Researcher: The target is the phage gp6-like head-tail connector protein: MTVELADLKISLRVDIDTDNDILQSYIDSAVAFLKNAIGADDANNTFYSRSDVSPLFDTATLALAGAYYSNRSALTNISAVPVPLVSDNIIDQLRMIWEDWQLSLETTTGDNDGD

The starting nanobody, numbered sequentially like the target, is: QVQLQESGGGLVQPGGSLRLSCAASGLSIRNANMSWYRQAPGKERELVATTLPAGGFAQYADSVKGRFTISRDNAKNTVSLQMNSLKPEDTAVYYCNLYTYRSGSLVDYWGQGTQVTVSS

Predicted starting complex, target first:
């Protein structure tokens, strides 16, 4: 359901604990960036817990955190770490799903003026 | 709407220190990648340091590593650059950058810059 430190370490083939705090920071940063790009959840974490959302979100998180790791010791002369294409494509898909979810909340709350 | 305002630049002797500050308004920095760039006269703008939303670990250009420290304060909506052991080659205009996703697009916001001059 959520990207764990172990998942990122397997993806990056990191098998020591020296960088655990840094890797966790990259996960947390990726999650914050991606949720801003897609949309906010409610107080019950309904959206990001959905079975049609969490696998895509986890994939984007791993890709972006991995990009942070790959660029940690060498900055480009032009810009900060770019968003990987896989994460960008997932953002587009999840934004559409998020917008549909927001619309469904409006219809289920029933904003009727006549009653 | 979104504005970044740098401050803290000035003239300093080699070996000295300065602390730059960037105040953001119109958008929270909490979920943004925040960076400092610099541009010396006649040169291309170069990335100096980046702090990610979690804020625990930063990335630095090799030329400043060990001398500069970037930090963010999400509550005050500011990012800072502590510059120690300054050298003449650090002379440049320093720009604050906010990189985020907004209104369907990845966007960069830039400050107007603050001059740092390292001279004896």
């Amino acid at each position: 359901m959520t990207v764990e430190l172990a998942d990122l370490k397997i993806s990056l083939r990191v098998d020591i604990d020296t960088d655990n705090d840094i890797l966790q920071s990259y996960i947390d940063s990726a999650v914050a960036f991606l949720k801003n790009a897609i949309g906010a959840d409610d107080a019950n974490n309904t959206f990001y817990s959905r079975s049609d959302v969490s696998p895509l979100f986890d994939t984007a998180t791993l890709a972006l955190a991995g990009a942070y790791y790959s660029n940690r010791s060498a900055l480009t002369n032009i810009s900060a770490v770019p968003v990987p294409l896989v994460s960008d494509n997932i953002i587009d898909q999840l934004r559409m799903i998020w917008e549909d979810w927001q619309l469904s909340l409006e219809t289920t709350t029933g904003d009727n003026d006549g009653d | 709407q979104v504005q970044l305002q740098e401050s803290g630049g000035g003239l300093v002797q080699p070996g000295g220190s300065l602390r730059l500050s960037c105040a953001a308004s119109g958008l929270s920095i909490r979920n943004a990648n925040m960076s400092w760039y610099r541009q010396a006269p006649g040169k291309e703008r170069e990335l100096v340091a980046t702090t990610l939303p979690a804020g625990g670990f930063a990335q630095y250009a090799d030329s400043v590593k060990g001398r500069f420290t970037i930090s963010r304060d999400n509550a005050k909506n500011t990012v800072s650059l502590q510059m120690n052991s300054l050298k003449p080659e650090d002379t440049a205009v320093y720009y604050c950058n906010l990189y985020t996703y907004r209104s369907g697009s990845l966007v960069d916001y830039w400050g107007q810059g603050t001059q740092v001059t390292v001279s004896s």

Modeller: Every structure and effect on binding here is computed, not measured.

Researcher: Could changing the binder's leucine 52 to phenylalanine and phenylalanine 57 to isoleucine, both in CDR2, boost binding?

Modeller: No, predicted binding stays level, so the starting design remains our template, the best so far. Phe52 keeps leucine's contacts with target Tyr26 and Tyr68 but loses Ser29. Ile57 stays against target Ser25 and trades Asp21 and Ile22 for Tyr26. The two effects may be small or may cancel.

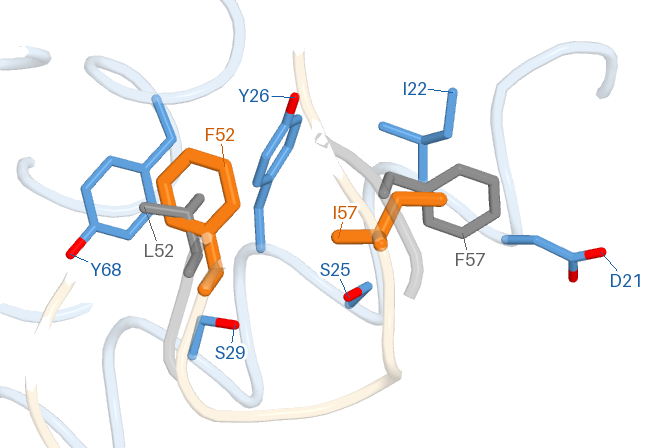
Leucine 52 to phenylalanine and phenylalanine 57 to isoleucine, with old side chains gray, new ones orange, and target residues including Ser25, Tyr26 and Tyr68 blue. Only one of the repeated predictions is pictured each time, with dashes for its possible hydrogen bonds; some don't hold up in repeat predictions, and the text doesn't count them.

Researcher: Where does arginine 30 to isoleucine in CDR1, with leucine 52 to phenylalanine, land relative to the template?

Modeller: Above it in the predictions, and both substitutions are carried forward. Neither residue at 30 has a steady target contact. Phe52 now rests on target Tyr68 alone, while binder Phe57 adds target Ser29 and Tyr68. Aromatic packing around that tyrosine may help, but neither substitution can be credited separately.

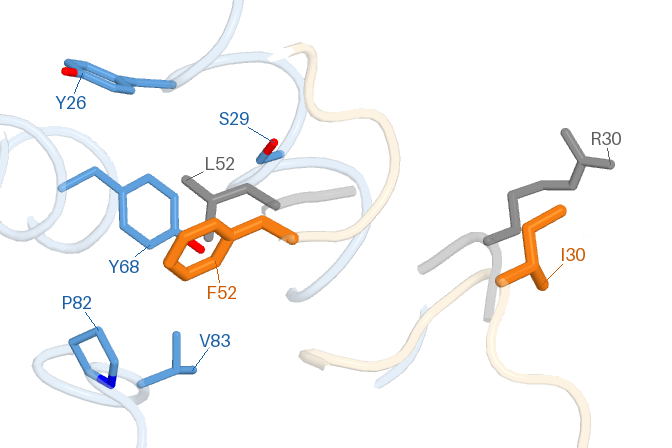
Arginine 30 to isoleucine and leucine 52 to phenylalanine, with target Tyr26, Ser29 and Tyr68.

Researcher: Does asparagine 33 to aspartate, in CDR1, make binding tighter or looser?

Modeller: Looser, as modelled. Both side chains lie against target Phe33, but the backbone of binder Pro53 loses a hydrogen bond to target Ser29. Aspartate has nearly the same shape as asparagine, so the likely cost is placing a negative charge beside a nonpolar ring.

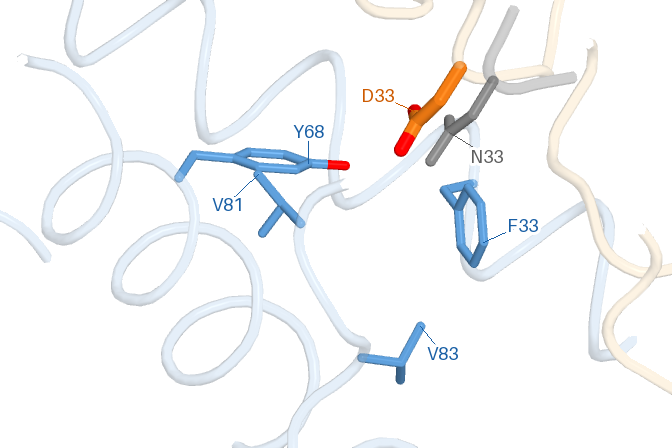
Asparagine 33 to aspartate, with target Phe33 and Tyr68.

Researcher: Is phenylalanine 57 to glutamine an upgrade?

Modeller: Yes, a large predicted upgrade, and it joins the template. Phenylalanine lies against target Ile22, Ser25, Tyr26, Ser29 and Tyr68. Glutamine keeps the packing with Ile22 and Tyr26, and its backbone hydrogen-bonds to Ser25 and Tyr26. Binder Asn33 also gains a hydrogen bond to target Tyr68. The slimmer, flexible side chain may let the loop settle where these bonds can form.

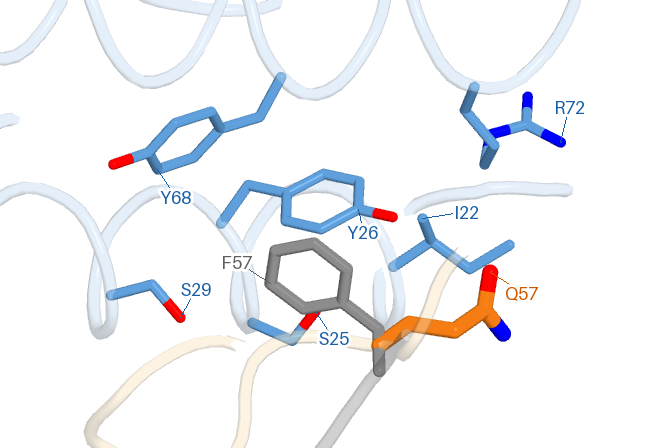
Phenylalanine 57 to glutamine, with target Ile22, Ser25 and Tyr26.

Researcher: Gain, loss or no change from alanine 54 to leucine, in CDR2?

Modeller: A predicted loss. Alanine sits against target Asp28, whereas leucine reaches target Ala32, and binder Pro53 loses its own contact there. The longer side chain seems to displace its neighbour instead of adding to the interface.

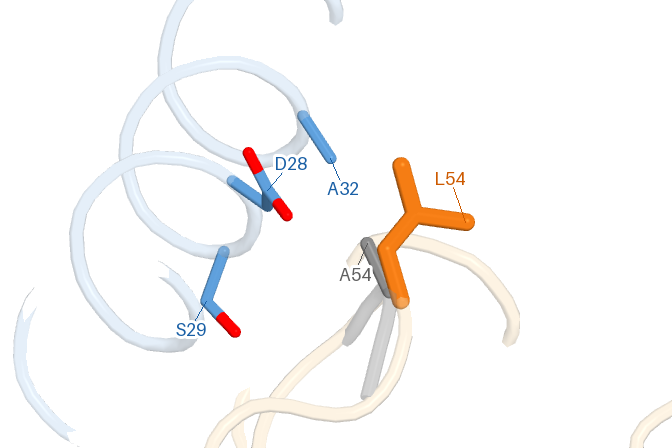
Alanine 54 to leucine, with target Asp28, Ser29 and Ala32.

Researcher: What verdict would you give alanine 58 to valine in CDR2, with threonine 100 to valine in CDR3?

Modeller: Strongly unfavourable; predicted binding falls. In the template, Ala58 grazes target Tyr26 and Thr100 hydrogen-bonds to target Asn36. Valine resembles threonine but lacks its hydroxyl, which could matter. However, the variant cannot be placed reliably on the target, and either substitution could be responsible.

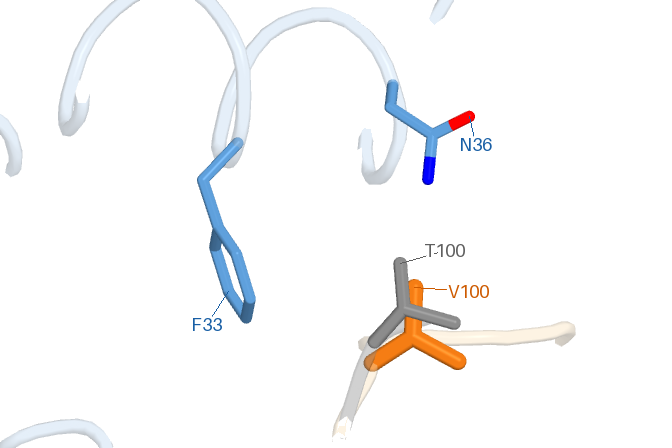
Threonine 100 to valine, laid onto the template's pose, with target Phe33 and Asn36.

Researcher: Could tyrosine 101 to aspartate, in CDR3, strengthen binding?

Modeller: No, it is expected to weaken it greatly. Tyrosine packs against target Phe33, Ala37 and Ile91 and hydrogen-bonds to Asp88, while its backbone bonds to Asn36. With aspartate the binder docks differently, and this position meets target Phe33, Leu64 and Leu85. A short acid probably suits neither the original nonpolar patch nor the nearby Asp88.

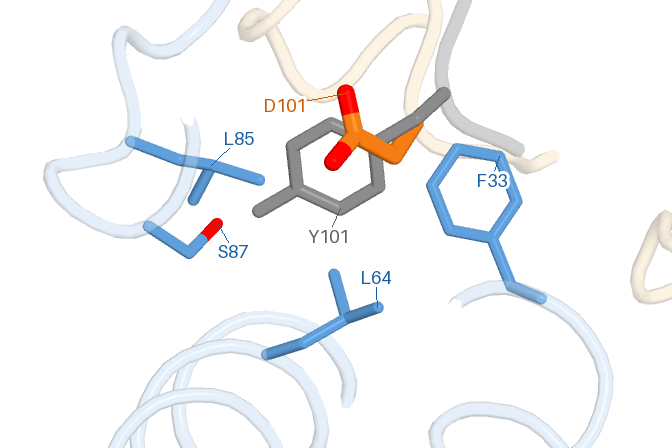
Tyrosine 101 to aspartate, with the old binder laid onto the new pose beside target Phe33, Leu64 and Leu85.

Researcher: Where does asparagine 31 to glutamine in CDR1, with phenylalanine 52 to serine, land?

Modeller: Far below the template, by prediction. Asn31 normally touches target Asn36, and binder Phe52 lies against target Tyr26 and Tyr68. The variant has no dependable docking to compare. Serine is probably too small to replace the ring, though this trial cannot separate that from lengthening residue 31.

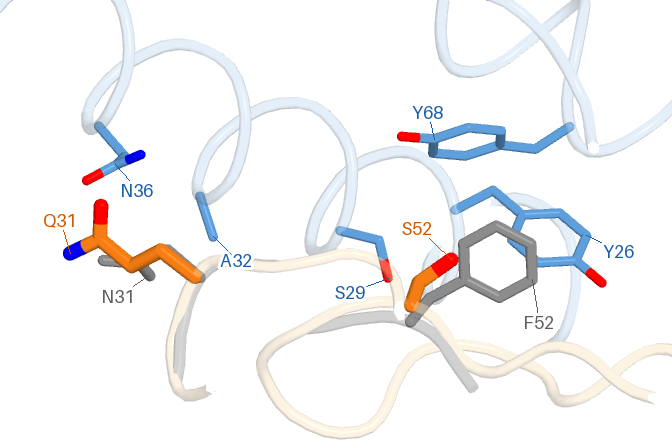
Asparagine 31 to glutamine and phenylalanine 52 to serine, laid onto the template's pose, with target Tyr26, Asn36 and Tyr68.

Researcher: Does glutamine 59 to tryptophan, in CDR2, tighten or loosen binding?

Modeller: The prediction is much looser binding. Glutamine hydrogen-bonds to target Tyr26, Asn71 and the backbone of Tyr68, and leans on Arg72. Tryptophan contacts only target Ile22, in a different pose. A bulky ring with one donor probably cannot replace an amide that both donates and accepts hydrogen bonds.

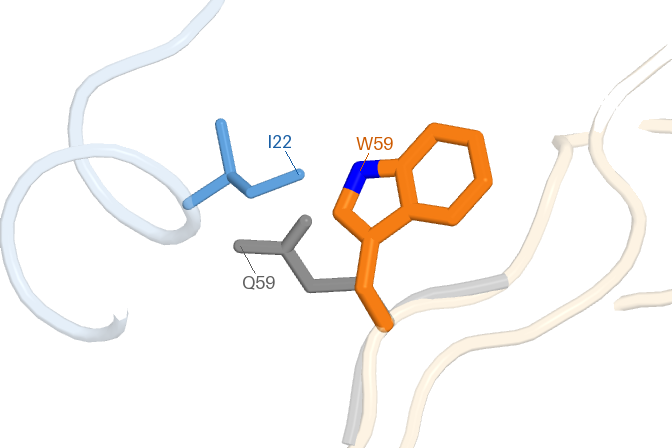
Glutamine 59 to tryptophan, with the old binder laid onto the new pose beside target Ile22.

Researcher: Is phenylalanine 52 to leucine, with glutamine 57 to arginine, an upgrade?

Modeller: No, a large computed downgrade. The binder shifts, so Leu52 meets target Ser25 instead of Tyr26 and Tyr68. Arg57 forms a salt bridge with target Asp28 in place of glutamine's packing and backbone bonds. The charge pair apparently does not repay what the two substitutions give up.

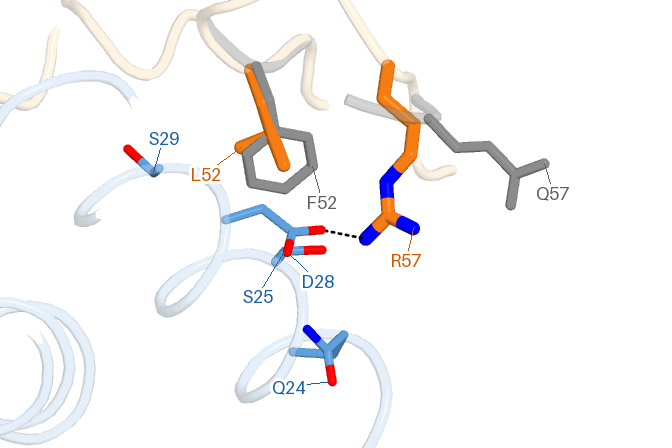
Phenylalanine 52 to leucine and glutamine 57 to arginine, with the old binder laid onto the new pose beside target Ser25 and Asp28.

Researcher: Gain, loss or no change from glutamine 57 to tyrosine?

Modeller: A loss, as modelled. Tyrosine covers target Asp21, Ile22 and Ser25, keeping the backbone bond to Tyr26 but not the one to Ser25. Binder Asn33 also loses its bond to target Tyr68. This echoes phenylalanine at 57 and suggests that a ring here hinders the surrounding hydrogen bonds.

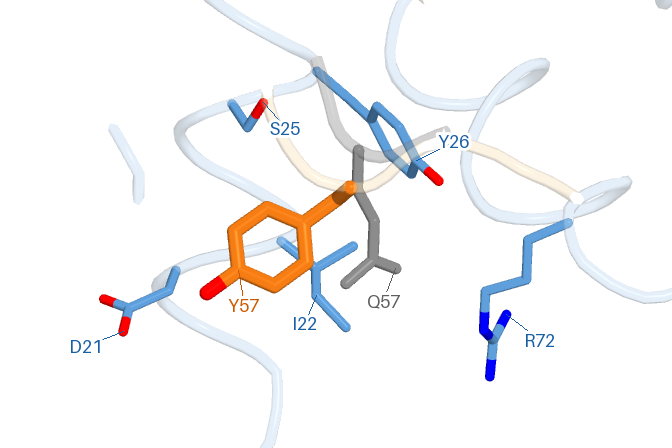
Glutamine 57 to tyrosine, with target Asp21, Ile22, Ser25 and Tyr26.

Researcher: What is your verdict on tyrosine 99 to arginine, in CDR3?

Modeller: Neutral; predicted binding is flat, and the template keeps tyrosine. It packs against target Phe33 and Val83 and bonds to the Val83 backbone, whereas arginine only brushes target Phe33, Ala80 and Val81. Binder Gln59 and Tyr101 lose hydrogen bonds too. The contacts do not explain why this is tolerated.

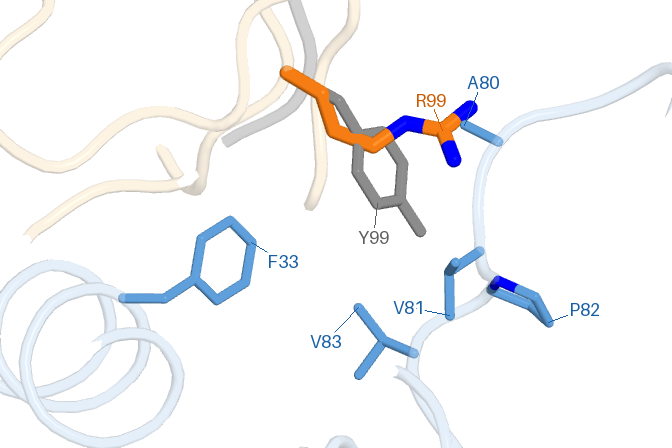
Tyrosine 99 to arginine, with target Phe33, Ala80, Val81 and Val83.

Researcher: Could alanine 54 to arginine, with glutamine 59 to aspartate, boost binding?

Modeller: No, predicted binding drops sharply, and no trustworthy pose emerges. Arginine adds bulk where alanine meets target Asp28. Aspartate is shorter than glutamine and cannot donate a hydrogen bond to the backbone of target Tyr68. Either change could account for the drop.

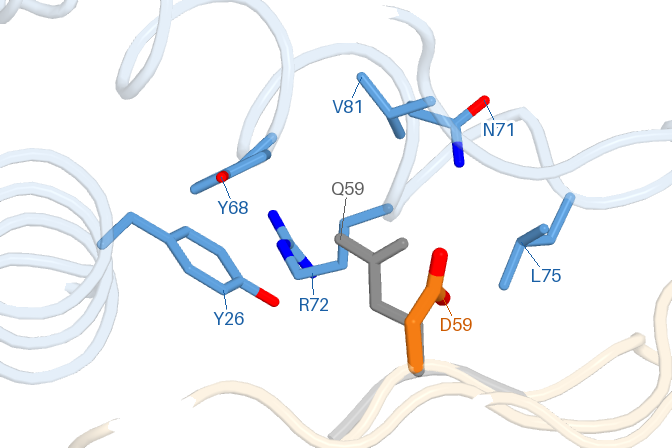
Glutamine 59 to aspartate, laid onto the template's pose, with target Tyr26, Tyr68, Asn71 and Arg72.

Researcher: Where does threonine 100 to asparagine land relative to the template?

Modeller: Far below it in the predictions. The binder docks another way, with Asn100 hydrogen-bonding to target Tyr68 instead of Asn36. Polarity alone therefore seems insufficient, and the precise placement of threonine's hydroxyl may be what counts.

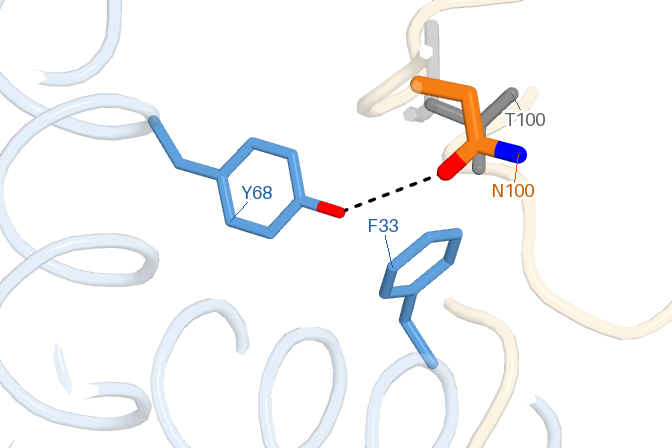
Threonine 100 to asparagine, with the old binder laid onto the new pose beside target Phe33 and Tyr68.

Researcher: Is binding tighter or looser with glycine 55 to leucine, in CDR2?

Modeller: Much looser, by prediction. Glycine skims target Ser25 and Ser29, and leucine skims only Ser25. Around it, binder Pro53 and Gly56 lose their backbone bonds to target Ser29, as does Gln57 to target Ser25. Glycine can adopt backbone angles that leucine resists, so it probably shapes this turn.

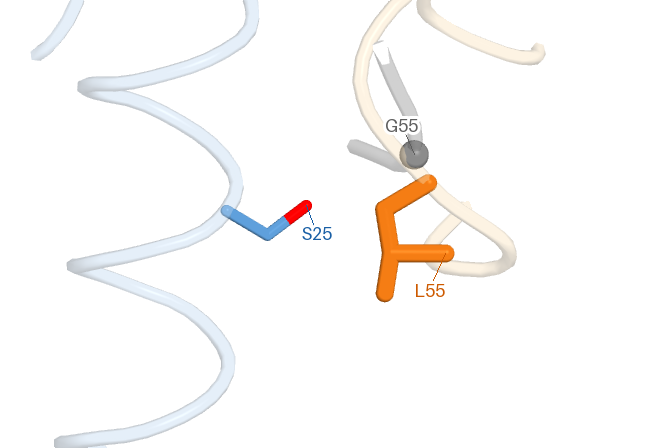
Glycine 55 to leucine, with target Ser25.

Researcher: Is glycine 56 to aspartate in CDR2, with glycine 104 to glutamine in CDR3, an upgrade?

Modeller: No, a large predicted downgrade. Gln104 packs against target Arg95, which glycine hardly reaches, and hydrogen-bonds to target Glu99. But Asp56 merely grazes target Ser25, and both it and Pro53 lose their backbone bonds to target Ser29. Disturbance of the CDR2 turn is a plausible cause, although neither substitution is tested alone.

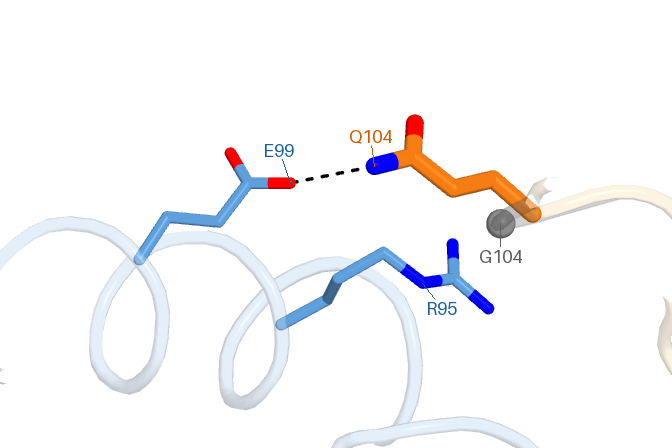
Glycine 104 to glutamine, with target Arg95 and Glu99.

Researcher: Gain, loss or no change from glycine 55 to leucine with tyrosine 99 to leucine?

Modeller: A large computed loss. In an altered pose, Leu55 has no lasting target contact, and Leu99 meets target Tyr68 instead of Phe33 and Val83. Leu55 is already very costly alone, so this trial says little about leucine at 99.

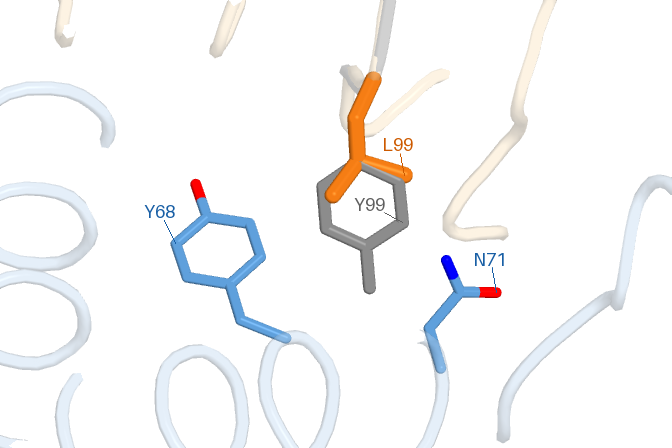
Tyrosine 99 to leucine, with the old binder laid onto the new pose beside target Tyr68 and Asn71.

Researcher: What verdict would you give serine 35 to glutamate, in CDR1?

Modeller: Neutral; expected binding is about the same, and serine stays. Serine makes no regular contact with the target, while glutamate forms a salt bridge with target Arg72. The pose changes too, so that attraction may be offset elsewhere.

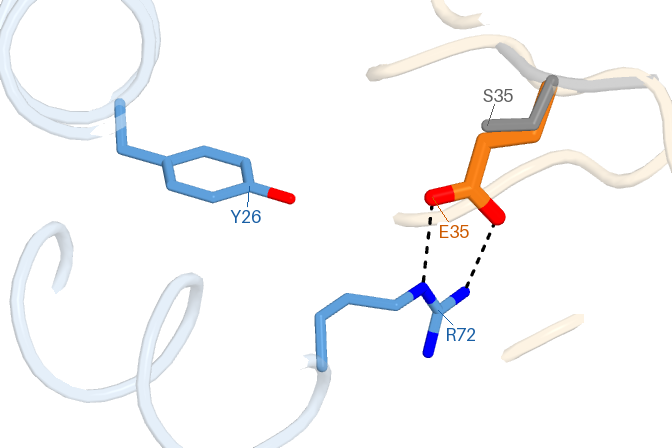
Serine 35 to glutamate, with the old binder laid onto the new pose beside target Tyr26 and Arg72.

Researcher: Could alanine 58 to phenylalanine, with tyrosine 101 to isoleucine, improve binding?

Modeller: No, it is predicted to reduce it greatly. The binder repositions, and Phe58 lacks even alanine's light touch on target Tyr26. Ile101 keeps target Phe33 but exchanges tyrosine's other partners for Leu64, Tyr68 and Val83. Its side chain cannot hydrogen-bond to target Asp88, which may contribute, as may the bulk at 58.

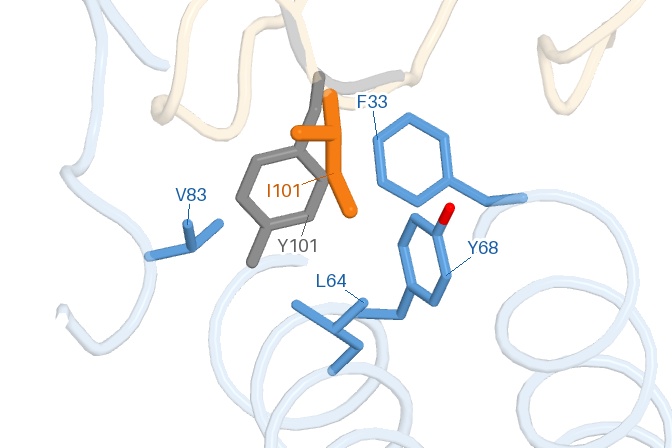
Tyrosine 101 to isoleucine, with the old binder laid onto the new pose beside target Phe33, Leu64, Tyr68 and Val83.

Researcher: Which design is best overall?

Modeller: The one carrying arginine 30 to isoleucine, leucine 52 to phenylalanine and phenylalanine 57 to glutamine. It is predicted to bind far better than the start, with a confidently modelled interface: QVQLQESGGGLVQPGGSLRLSCAASGLSIINANMSWYRQAPGKERELVATTFPAGGQAQYADSVKGRFTISRDNAKNTVSLQMNSLKPEDTAVYYCNLYTYRSGSLVDYWGQGTQVTVSS

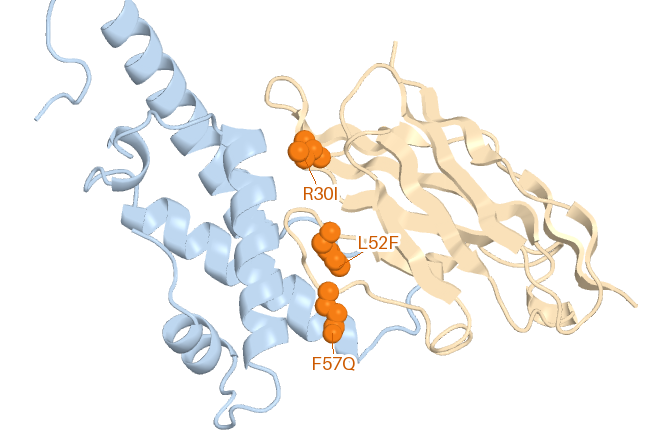
The final complex, with the target pale blue, the binder pale orange, and the substituted Ile30, Phe52 and Gln57 side chains as orange spheres.

Researcher: What does this target want from a binder?

Modeller: The predictions favor a CDR2 whose backbone hydrogen-bonds to the target helix bearing Ser25, Tyr26 and Ser29. That goes with a small alanine at binder position 54, glycine at 55 and probably 56, and glutamine rather than an aromatic ring at 57. Gln59 supplies an amide for target Tyr26, Tyr68 and Asn71. Phenylalanine at 52 seems to suit the two tyrosines, though it is only tested in pairs.

In CDR3, they favor threonine at 100 for target Asn36, and tyrosine at 101 to cover target Phe33, Ala37 and Ile91 while bonding to Asp88. Binder positions 35 and 99 each tolerate the charged residue tried, without benefit. The predictions argue against aspartate at 33 or 101, bulk at 54, 55 or 59, and any new contact that costs the CDR2 turn its hydrogen bonds.